Q: What surface does this minibinder cover on its target, a SAM-dependent methyltransferase from Bacteroidota?

The target sequence: MKDNFSHQSANYANFRPQYPKAIFDEIKKHLNSTKNSWDCATGNGQVASELSKFFDLVKATDISENQLKQAPKISNINYSIQPAENVDFPDHFFDLITVAQALHWFDFDLFYAEVKRTLKPDGIIAILGYSLFRSNPETNKIIDHFYYDVIGSSWDEERKYLDDAYASIPFPCQEIATPEVNFKEEWEFERLIGYLKTWSAVKHFSDKHGFNPVDDIFEELRESFGGKNSIEFPIIFKIGKLF

The starting binder, 94 residues long: EEELTEEEEERERRRQLALAILQRMAERSGKPELEKIIRRYEESDDNEALLRELAEFMDDNFDDDDDDDRHYYRIQYRKIKVIVFDDDDYYDPP

Modelled complex:
Amino acid sequence: MKDNFSHQSANYANFRPQYPKAIFDEIKKHLNSTKNSWDCATGNGQVASELSKFFDLVKATDISENQLKQAPKISNINYSIQPAENVDFPDHFFDLITVAQALHWFDFDLFYAEVKRTLKPDGIIAILGYSLFRSNPETNKIIDHFYYDVIGSSWDEERKYLDDAYASIPFPCQEIATPEVNFKEEWEFERLIGYLKTWSAVKHFSDKHGFNPVDDIFEELRESFGGKNSIEFPIIFKIGKLF
Amino acid sequence: EEELTEEEEERERRRQLALAILQRMAERSGKPELEKIIRRYEESDDNEALLRELAEFMDDNFDDDDDDDRHYYRIQYRKIKVIVFDDDDYYDPP
């Protein structure tokens, strides 16, 4: 039976980029088993959904119930509200642990202690993230001024970790060489605006000042970006094994 | 009726998760102000008061930038905020 409901743009409420298939293909090359995986800080379940395609079981955790409520109901994904630093999973249980876009919010020592405890000796951890997008030069000028100058003070301090591609976050693992992964898509202008409005610094700014700062740059962006243009996200992609 | 029971169980789970984080903060800091904040929260269940008191605590006790302790308390505060208010700005992109 054809599922006509899946044909609707399920992602119109989720303007954020999706990680390219190449990342999951690379992760698969390093797995010895695909029985159990943990998607830590799963959010709305993007990575967990991809893992569910080739793992027997995906444990997906987050501390935000609202995010988990938006995640897809898939039979082999078990969602639960748990912090990255203290989970109720057994020792040496997971073949894979993933963290996407959230590592900078963790207590690093406590998280890596839970990784060491719950990951199988031959399991792997994969760290994913993306940083500030690039488009055409004129759009980049507007976005850089907006990001660093207009809303700069409205970002949480932990944003600095993404700005240096997680270079200053410890990775106490035997790192496996990974290919450079970037992805480029063509976005409609409306998607760009929607994406910018999802930024926490925009929300913080709006709460403080009583208006949405994206509205102030709307016309400039419309002129520079046009109705449709390229968007490229630099990808943070690290894979590690326990020592 | 079962939905209300399930919702009450979820709120209690969130409350216990927040309390566990608060207890670790108090143990690490050694500061009696956090113990008082914990007791008031245990008695009141007032999430807004909790966050206000925690913000004041951090302002009063961790003024220096780039302090390892300041980062620790900032991430605990944010985790508690997400937990108790079901705040959905947890996954902040650049």
């Amino acid at each position: 039976m054809k599922d006509n409901f899946s044909h609707q743009s399920a992602n119109y409420a989720n303007f954020r980029p999706q990680y390219p298939k190449a990342i999951f293909d690379e992760i698969k090359k390093h797995l010895n088993s695909t029985k159990n995986s943990w998607d830590c800080a799963t959010g709305n379940g993007q990575v967990a959904s991809e893992l569910s395609k080739f793992f027997d079981l995906v444990k997906a955790t987050d501390i935000s119930e609202n995010q988990l409520k938006q995640a897809p109901k898939i039979s082999n994904i078990n969602y639960s509200i748990q912090p990255a630093e203290n989970v109720d999973f057994p020792d040496h249980f997971f073949d894979l642990i993933t963290v996407a876009q959230a590592l900078h919010w963790f207590d690093f020592d406590l998280f890596y202690a839970e990784v060491k405890r719950t990951l199988k000796p031959d399991g792997i951890i994969a760290i994913l993230g993306y940083s500030l997008f690039r488009s055409n030069p004129e759009t980049n000028k507007i976005i850089d001024h907006f990001y660093y100058d207009v809303i700069g003070s409205s970002w949480d301090e932990e944003r600095k970790y993404l700005d240096d591609a997680y270079a200053s976050i410890p990775f106490p693992c035997q790192e496996i060489a990974t290919p450079e992964v970037n992805f480029k898509e063509e976005w409609e202008f409306e998607r760009l605006i929607g994406y910018l409005k999802t930024w926490s610094a925009v929300k913080h700014f709006s709460d403080k000042h009583g208006f949405n700062p994206v509205d102030d740059i709307f016309e400039e962006l419309r002129e520079s970006f046009g109705g449709k243009n390229s968007i490229e996200f630099p990808i943070i992609f690290k894979i590690g094994k326990l020592f | 009726e079962e939905e209300l029971t399930e919702e009450e169980e979820e709120r209690e789970r969130r409350r216990q998760l927040a309390l566990a984080i608060l207890q670790r903060m108090a143990e690490r800091s050694g500061k009696p102000e956090l113990e008082k904040i914990i007791r008031r929260y245990e008695e009141s269940d007032d999430n807004e008061a909790l966050l206000r008191e925690l913000a004041e605590f951090m302002d009063d006790n961790f003024d220096d930038d780039d302090d390892d302790d300041r980062h620790y308390y900032r991430i605990q505060y944010r985790k508690i905020k997400v937990i108790v208010f079901d705040d959905d700005d947890y996954y902040d992109p650049p």

A: It covers a hydrophobic patch around the target's Ile63 and Trp105, bordered by acidic residues including Glu65, Glu85, Asp107 and Asp156 through Glu158. The binder's fourth helix lies across this surface, its first helix touches the edge, and its tail reaches toward the target's Tyr130 and Trp199. All structures and binding outcomes here are computed, not measured.

Q: In what direction, if any, would D86N move binding?

A: Predicted binding stays put. The binder's Asp86, in the tail, hydrogen bonds to the backbone of the target's Glu65 and Asn66, close to Glu65's negative charge. Asparagine removes that repulsion and also bonds to both side chains, but the binder's Asp92 loses its bond to the target's Ser200 backbone, possibly offsetting the gain. The start remains the working design.

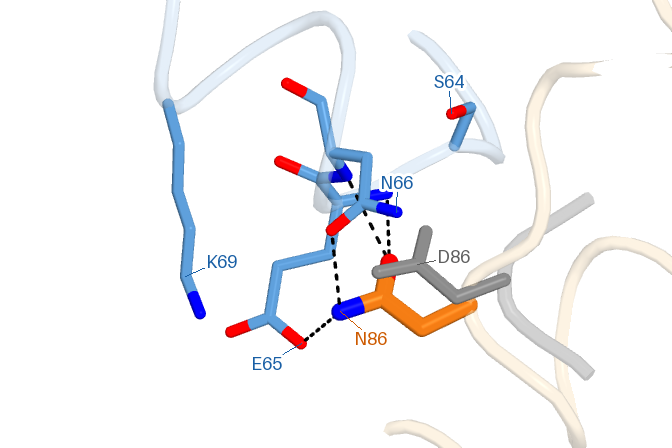
D86N, with the old side chain gray, the new one orange, and target residues Ser64, Glu65, Asn66 and Lys69 blue. The close-ups each come from a single predicted structure, whose polar contacts are dashed; the description keeps to bonds found in a majority of the models.

Q: What happens to affinity when R14F+I75T is introduced?

A: Predicted affinity falls. The first helix gives up Arg14's salt bridge to the target's Glu65, while Ile75, on the fourth helix against the target's Asp107, becomes smaller and more polar. Either could hurt, but the variant cannot be placed reliably, so its contacts are unknown.

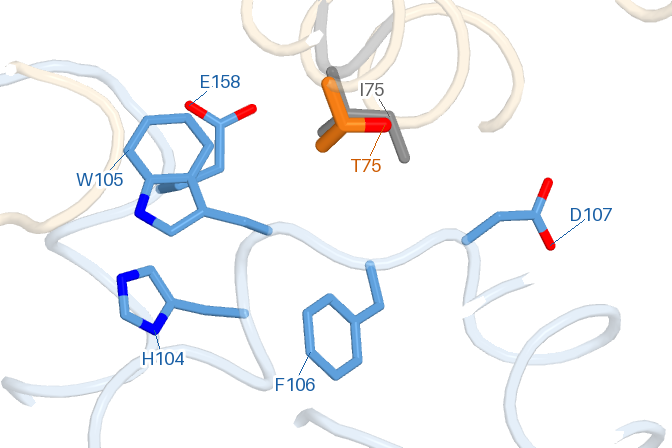
I75T beside target residues Trp105, Phe106, Asp107 and Glu158.

Q: Give me a call on R14Y+V82T: keep, cut, or indifferent?

A: Cut; modelled binding worsens. Tyrosine cannot replace the charge of the binder's Arg14, and threonine puts a hydroxyl where Val82, on the fourth helix, rests against the target's Ile63 and Ser64. Both are plausible costs, though the new arrangement is too uncertain to read.

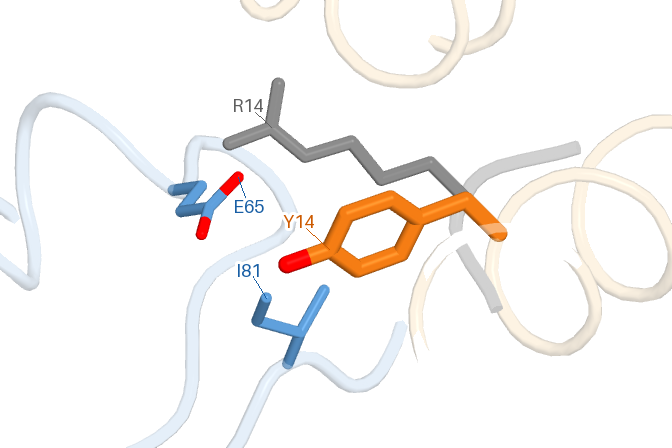
R14Y near target residues Glu65 and Ile81.

Q: Is the R70K variant stronger or weaker than the working design?

A: Neither; it is predicted to be about on par. Arg70, on the binder's fourth helix, pairs with the target's Glu157, whereas lysine finds no lasting partner. That bridge seems dispensable, perhaps because the binder's Arg74 also engages Glu157.

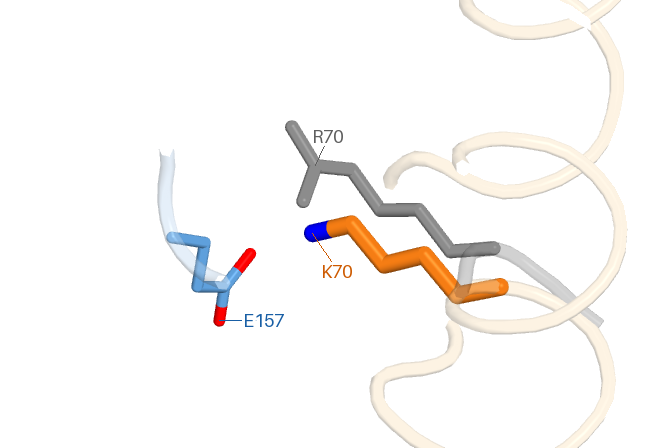
R70K beside the target's Glu157.

Q: Which way, if any, would P94V move binding?

A: Neither way, by prediction. The binder's terminal proline touches the target's Tyr130, Ser131, Tyr147 and Leu162, and its backbone bonds to Tyr195 and Trp199. Valine loses those bonds and settles against the target's Ser131, Leu132, Arg159 and Trp199, suggesting this end can fit in more than one way.

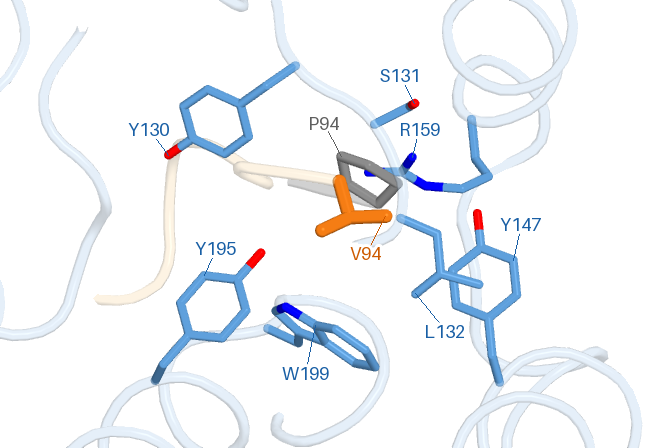
P94V among target residues including Tyr130, Ser131, Leu132 and Trp199.

Q: What happens to affinity with D66E+V82A?

A: Computed affinity falls. The binder's loop residue Asp66 has no stable target contact, while alanine trims Val82's reach toward the target's Ile63 and Ser64. Lost packing is a reasonable suspect, but the mutations come together and yield no trustworthy complex.

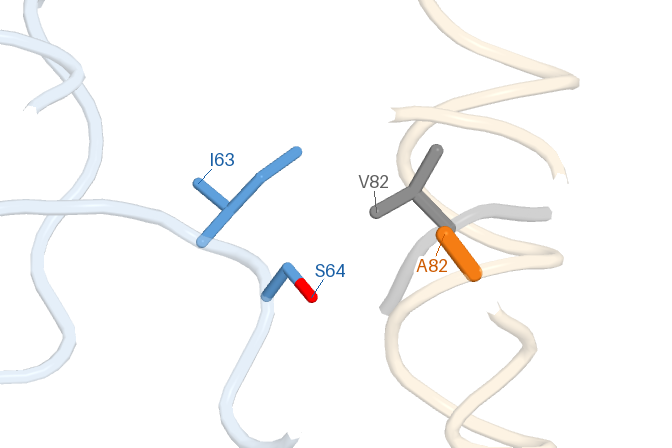
V82A beside target residues Ile63 and Ser64.

Q: What is your call on H71R: keep, cut, or indifferent?

A: Keep; predicted binding improves greatly. His71, on the binder's fourth helix, simply leans on the target's Tyr161. Arginine retains that contact and adds a hydrogen bond to it, along with packing against the target's Phe108, a salt bridge to Glu158, and bonds to the backbone of His104 and Phe106. Its length and charged, donor-rich tip probably reach partners that histidine cannot. This becomes the working design.

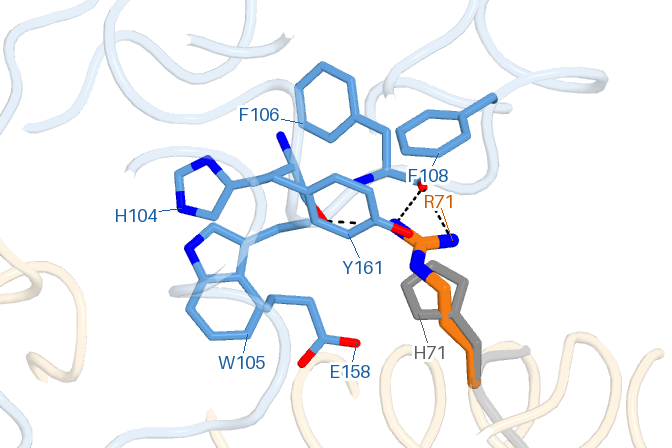
H71R among target residues His104, Phe106, Phe108, Glu158 and Tyr161.

Q: Is R24F+D92S stronger or weaker than that?

A: Weaker, as modelled. On the binder's first helix, position 24 only grazes the target's Asn86 with either residue. In the tail, serine removes a negative charge near the target's Asp156 but loses the hydrogen bond to Ser200. The binder's Arg71 also loses its bridge to the target's Glu158. These losses may outweigh the relief, though neither mutation is isolated.

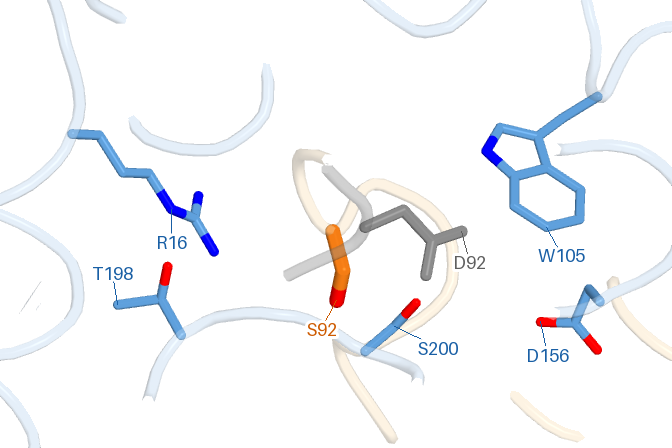
D92S near target residues Asp156, Thr198 and Ser200.

Q: In what direction would E10N+D86A move binding?

A: It is expected to stay level. The binder's Glu10, on the first helix, is attracted to the target's Lys69 but repelled by Glu65; asparagine drops both interactions and touches the target's Ile81. The binder's Ala86 likewise sheds repulsion along with contacts, leaving a backbone bond to the target's Asn66. Gains and losses may cancel.

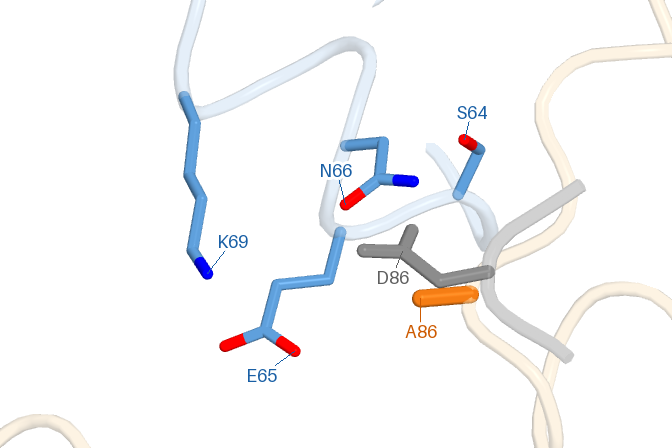
D86A beside target residues Glu65, Asn66 and Lys69.

Q: What does V82A+D86E do to affinity?

A: Predicted affinity falls sharply. The binder's Val82 again shrinks beside the target's Ile63, and position 86 carries a longer acid near the target's Glu65. Poorer packing plus repulsion could explain it, but there is no dependable structure to confirm either.

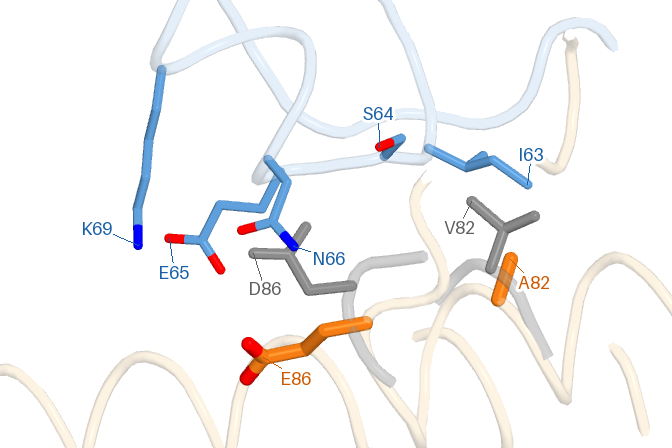
V82A+D86E with target residues Ile63, Ser64, Glu65 and Asn66.

Q: Keep, cut, or indifferent on L17V?

A: Cut; computed binding worsens. Both side chains, on the binder's first helix, contact the target's Pro83, and changes elsewhere are mixed, so the contacts offer no clear explanation. Valine's lower tendency to form helices might contribute.

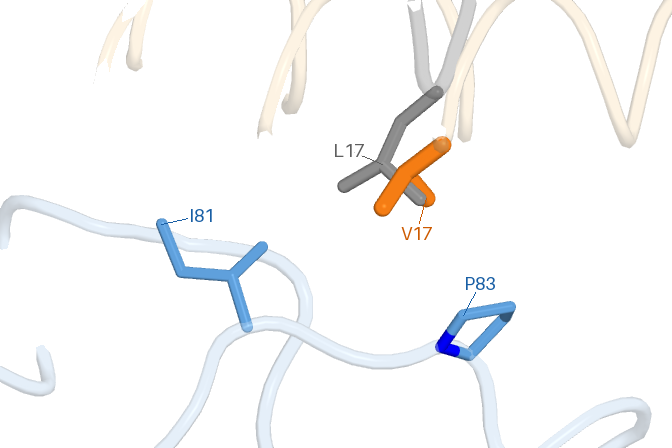
L17V beside target residues Ile81 and Pro83.

Q: Is Y72K+D86N stronger or weaker than the working design?

A: Stronger, by prediction, and both mutations carry forward. Tyr72, on the binder's fourth helix, only brushes the target's Asp107; lysine lies against it and forms a salt bridge with Asp109. The binder's Asn86 holds the target's Asn66 backbone without repelling Glu65. Since D86N alone is neutral in the earlier round, lysine is the likelier contributor, although the background differs and the two may cooperate.

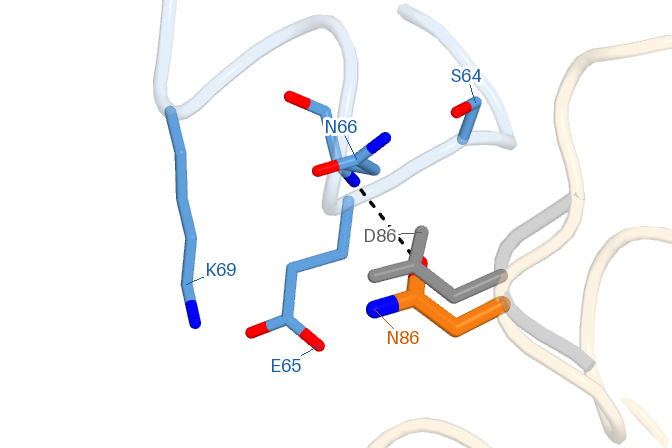
D86N near target residues Ser64, Glu65 and Asn66.

Q: Where would R24L+Y90E move binding?

A: Predicted binding hardly shifts. Leucine loosens the contact between the binder's position 24 and the target's Asn86. The tail's Tyr90 by now only skims the target's Trp105, Asp156 and His204, so there may be little to lose, even though glutamate brings a like charge near Asp156. Neither mutation is retained.

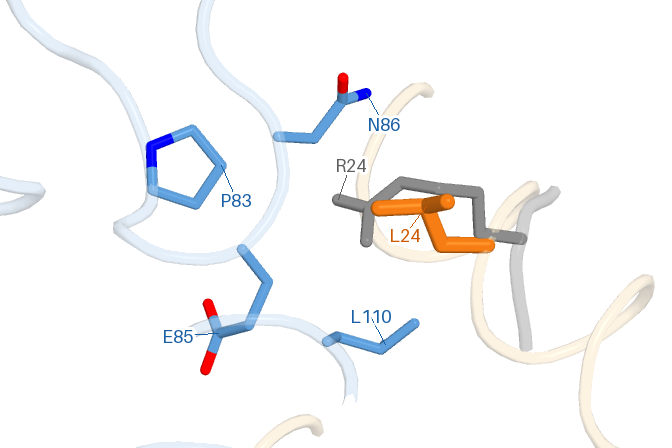
R24L near target residues Pro83, Glu85, Asn86 and Leu110.

Q: What happens to affinity when Q76N+I83L goes in?

A: Modelled affinity rises, and this becomes the working design. Both sit on the binder's fourth helix. Gln76 makes glancing contact with the target's Glu85 and Asp107, which the shorter asparagine gives up. Leu83 rests on the target's Ile63, as isoleucine does. Leucine may suit the helix better, but the contacts do not explain the gain or assign it to either mutation.

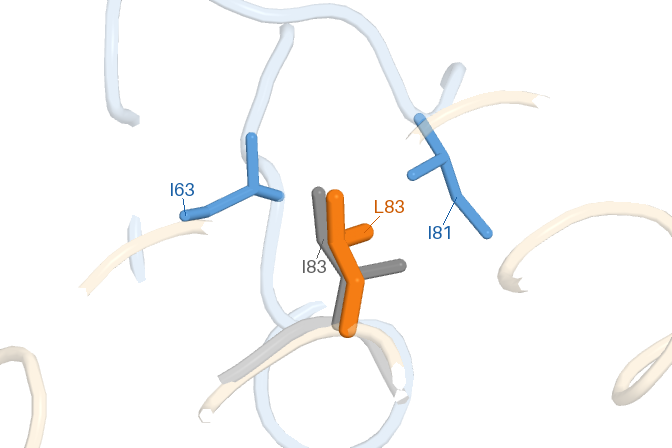
I83L beside target residues Ile63 and Ile81.

Q: Your call on S44T+K79Q: keep, cut, or indifferent?

A: Indifferent; predicted binding is flat, so the working design stands. Position 44, on the binder's second helix, has no consistent target contact either way. On the fourth helix, Lys79 touches the target's Ile63, pairs with Glu85 and bonds to the Trp105 backbone. Glutamine preserves the packing and hydrogen bonds to Glu85, which may be enough.

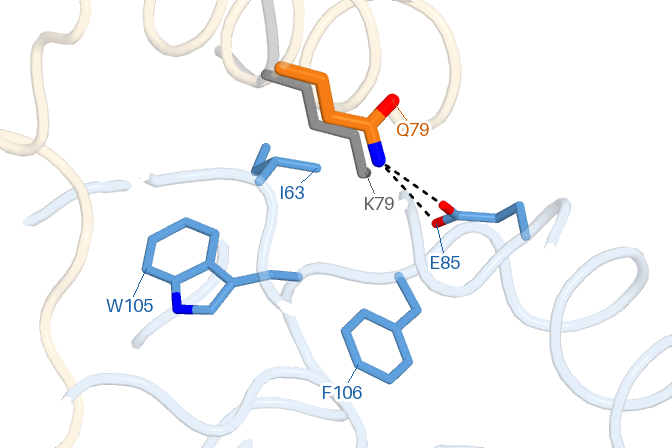
K79Q among target residues Ile63, Glu85, Trp105 and Phe106.

Q: Which design comes out best overall?

A: The one carrying H71R+Y72K+Q76N+I83L+D86N, predicted to bind far better than the start, with a confidently modelled interface.

Its sequence: EEELTEEEEERERRRQLALAILQRMAERSGKPELEKIIRRYEESDDNEALLRELAEFMDDNFDDDDDDDRRKYRINYRKIKVLVFNDDDYYDPP

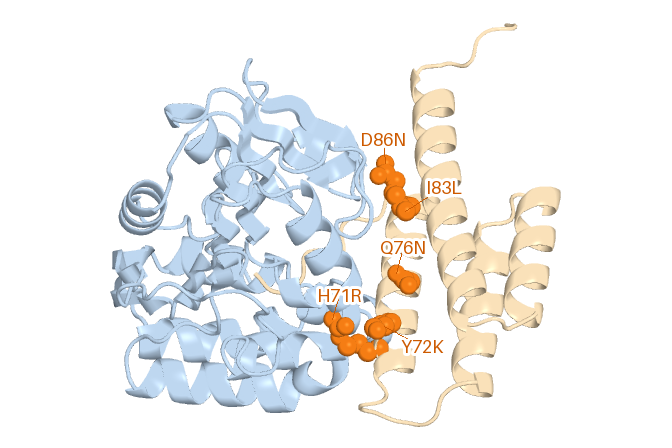
The final complex, with the target pale blue, the binder pale orange, and side chains that differ from the start as orange spheres.

Q: So what does this target want from a binder?

A: The predictions favor a positively charged helix facing its acidic surface. The clearest preference is arginine at binder position 71, reaching the target's backbone at His104 and Phe106 and the rings of Phe108 and Tyr161. The binder's Lys72 appears useful opposite the target's Asp109. The binder's Arg74 and Arg78, never varied, pair with the target's Asp156 to Glu158 stretch. Charge at binder positions 70 and 79 need not form a salt bridge.

Around the target's Ile63, they favor nonpolar side chains, namely the binder's Val82 and Leu83. In the tail, position 86 accepts a small neutral residue, Tyr91 bonds to the target's Asp62, and position 94 takes proline or valine.

They argue against shortening the binder's Leu17 to valine. More tentatively, because the evidence comes from paired mutations, they discourage aromatics in place of the binder's Arg14, threonine at 75, glutamate at 86, serine at 92, and a smaller or more polar residue at 82.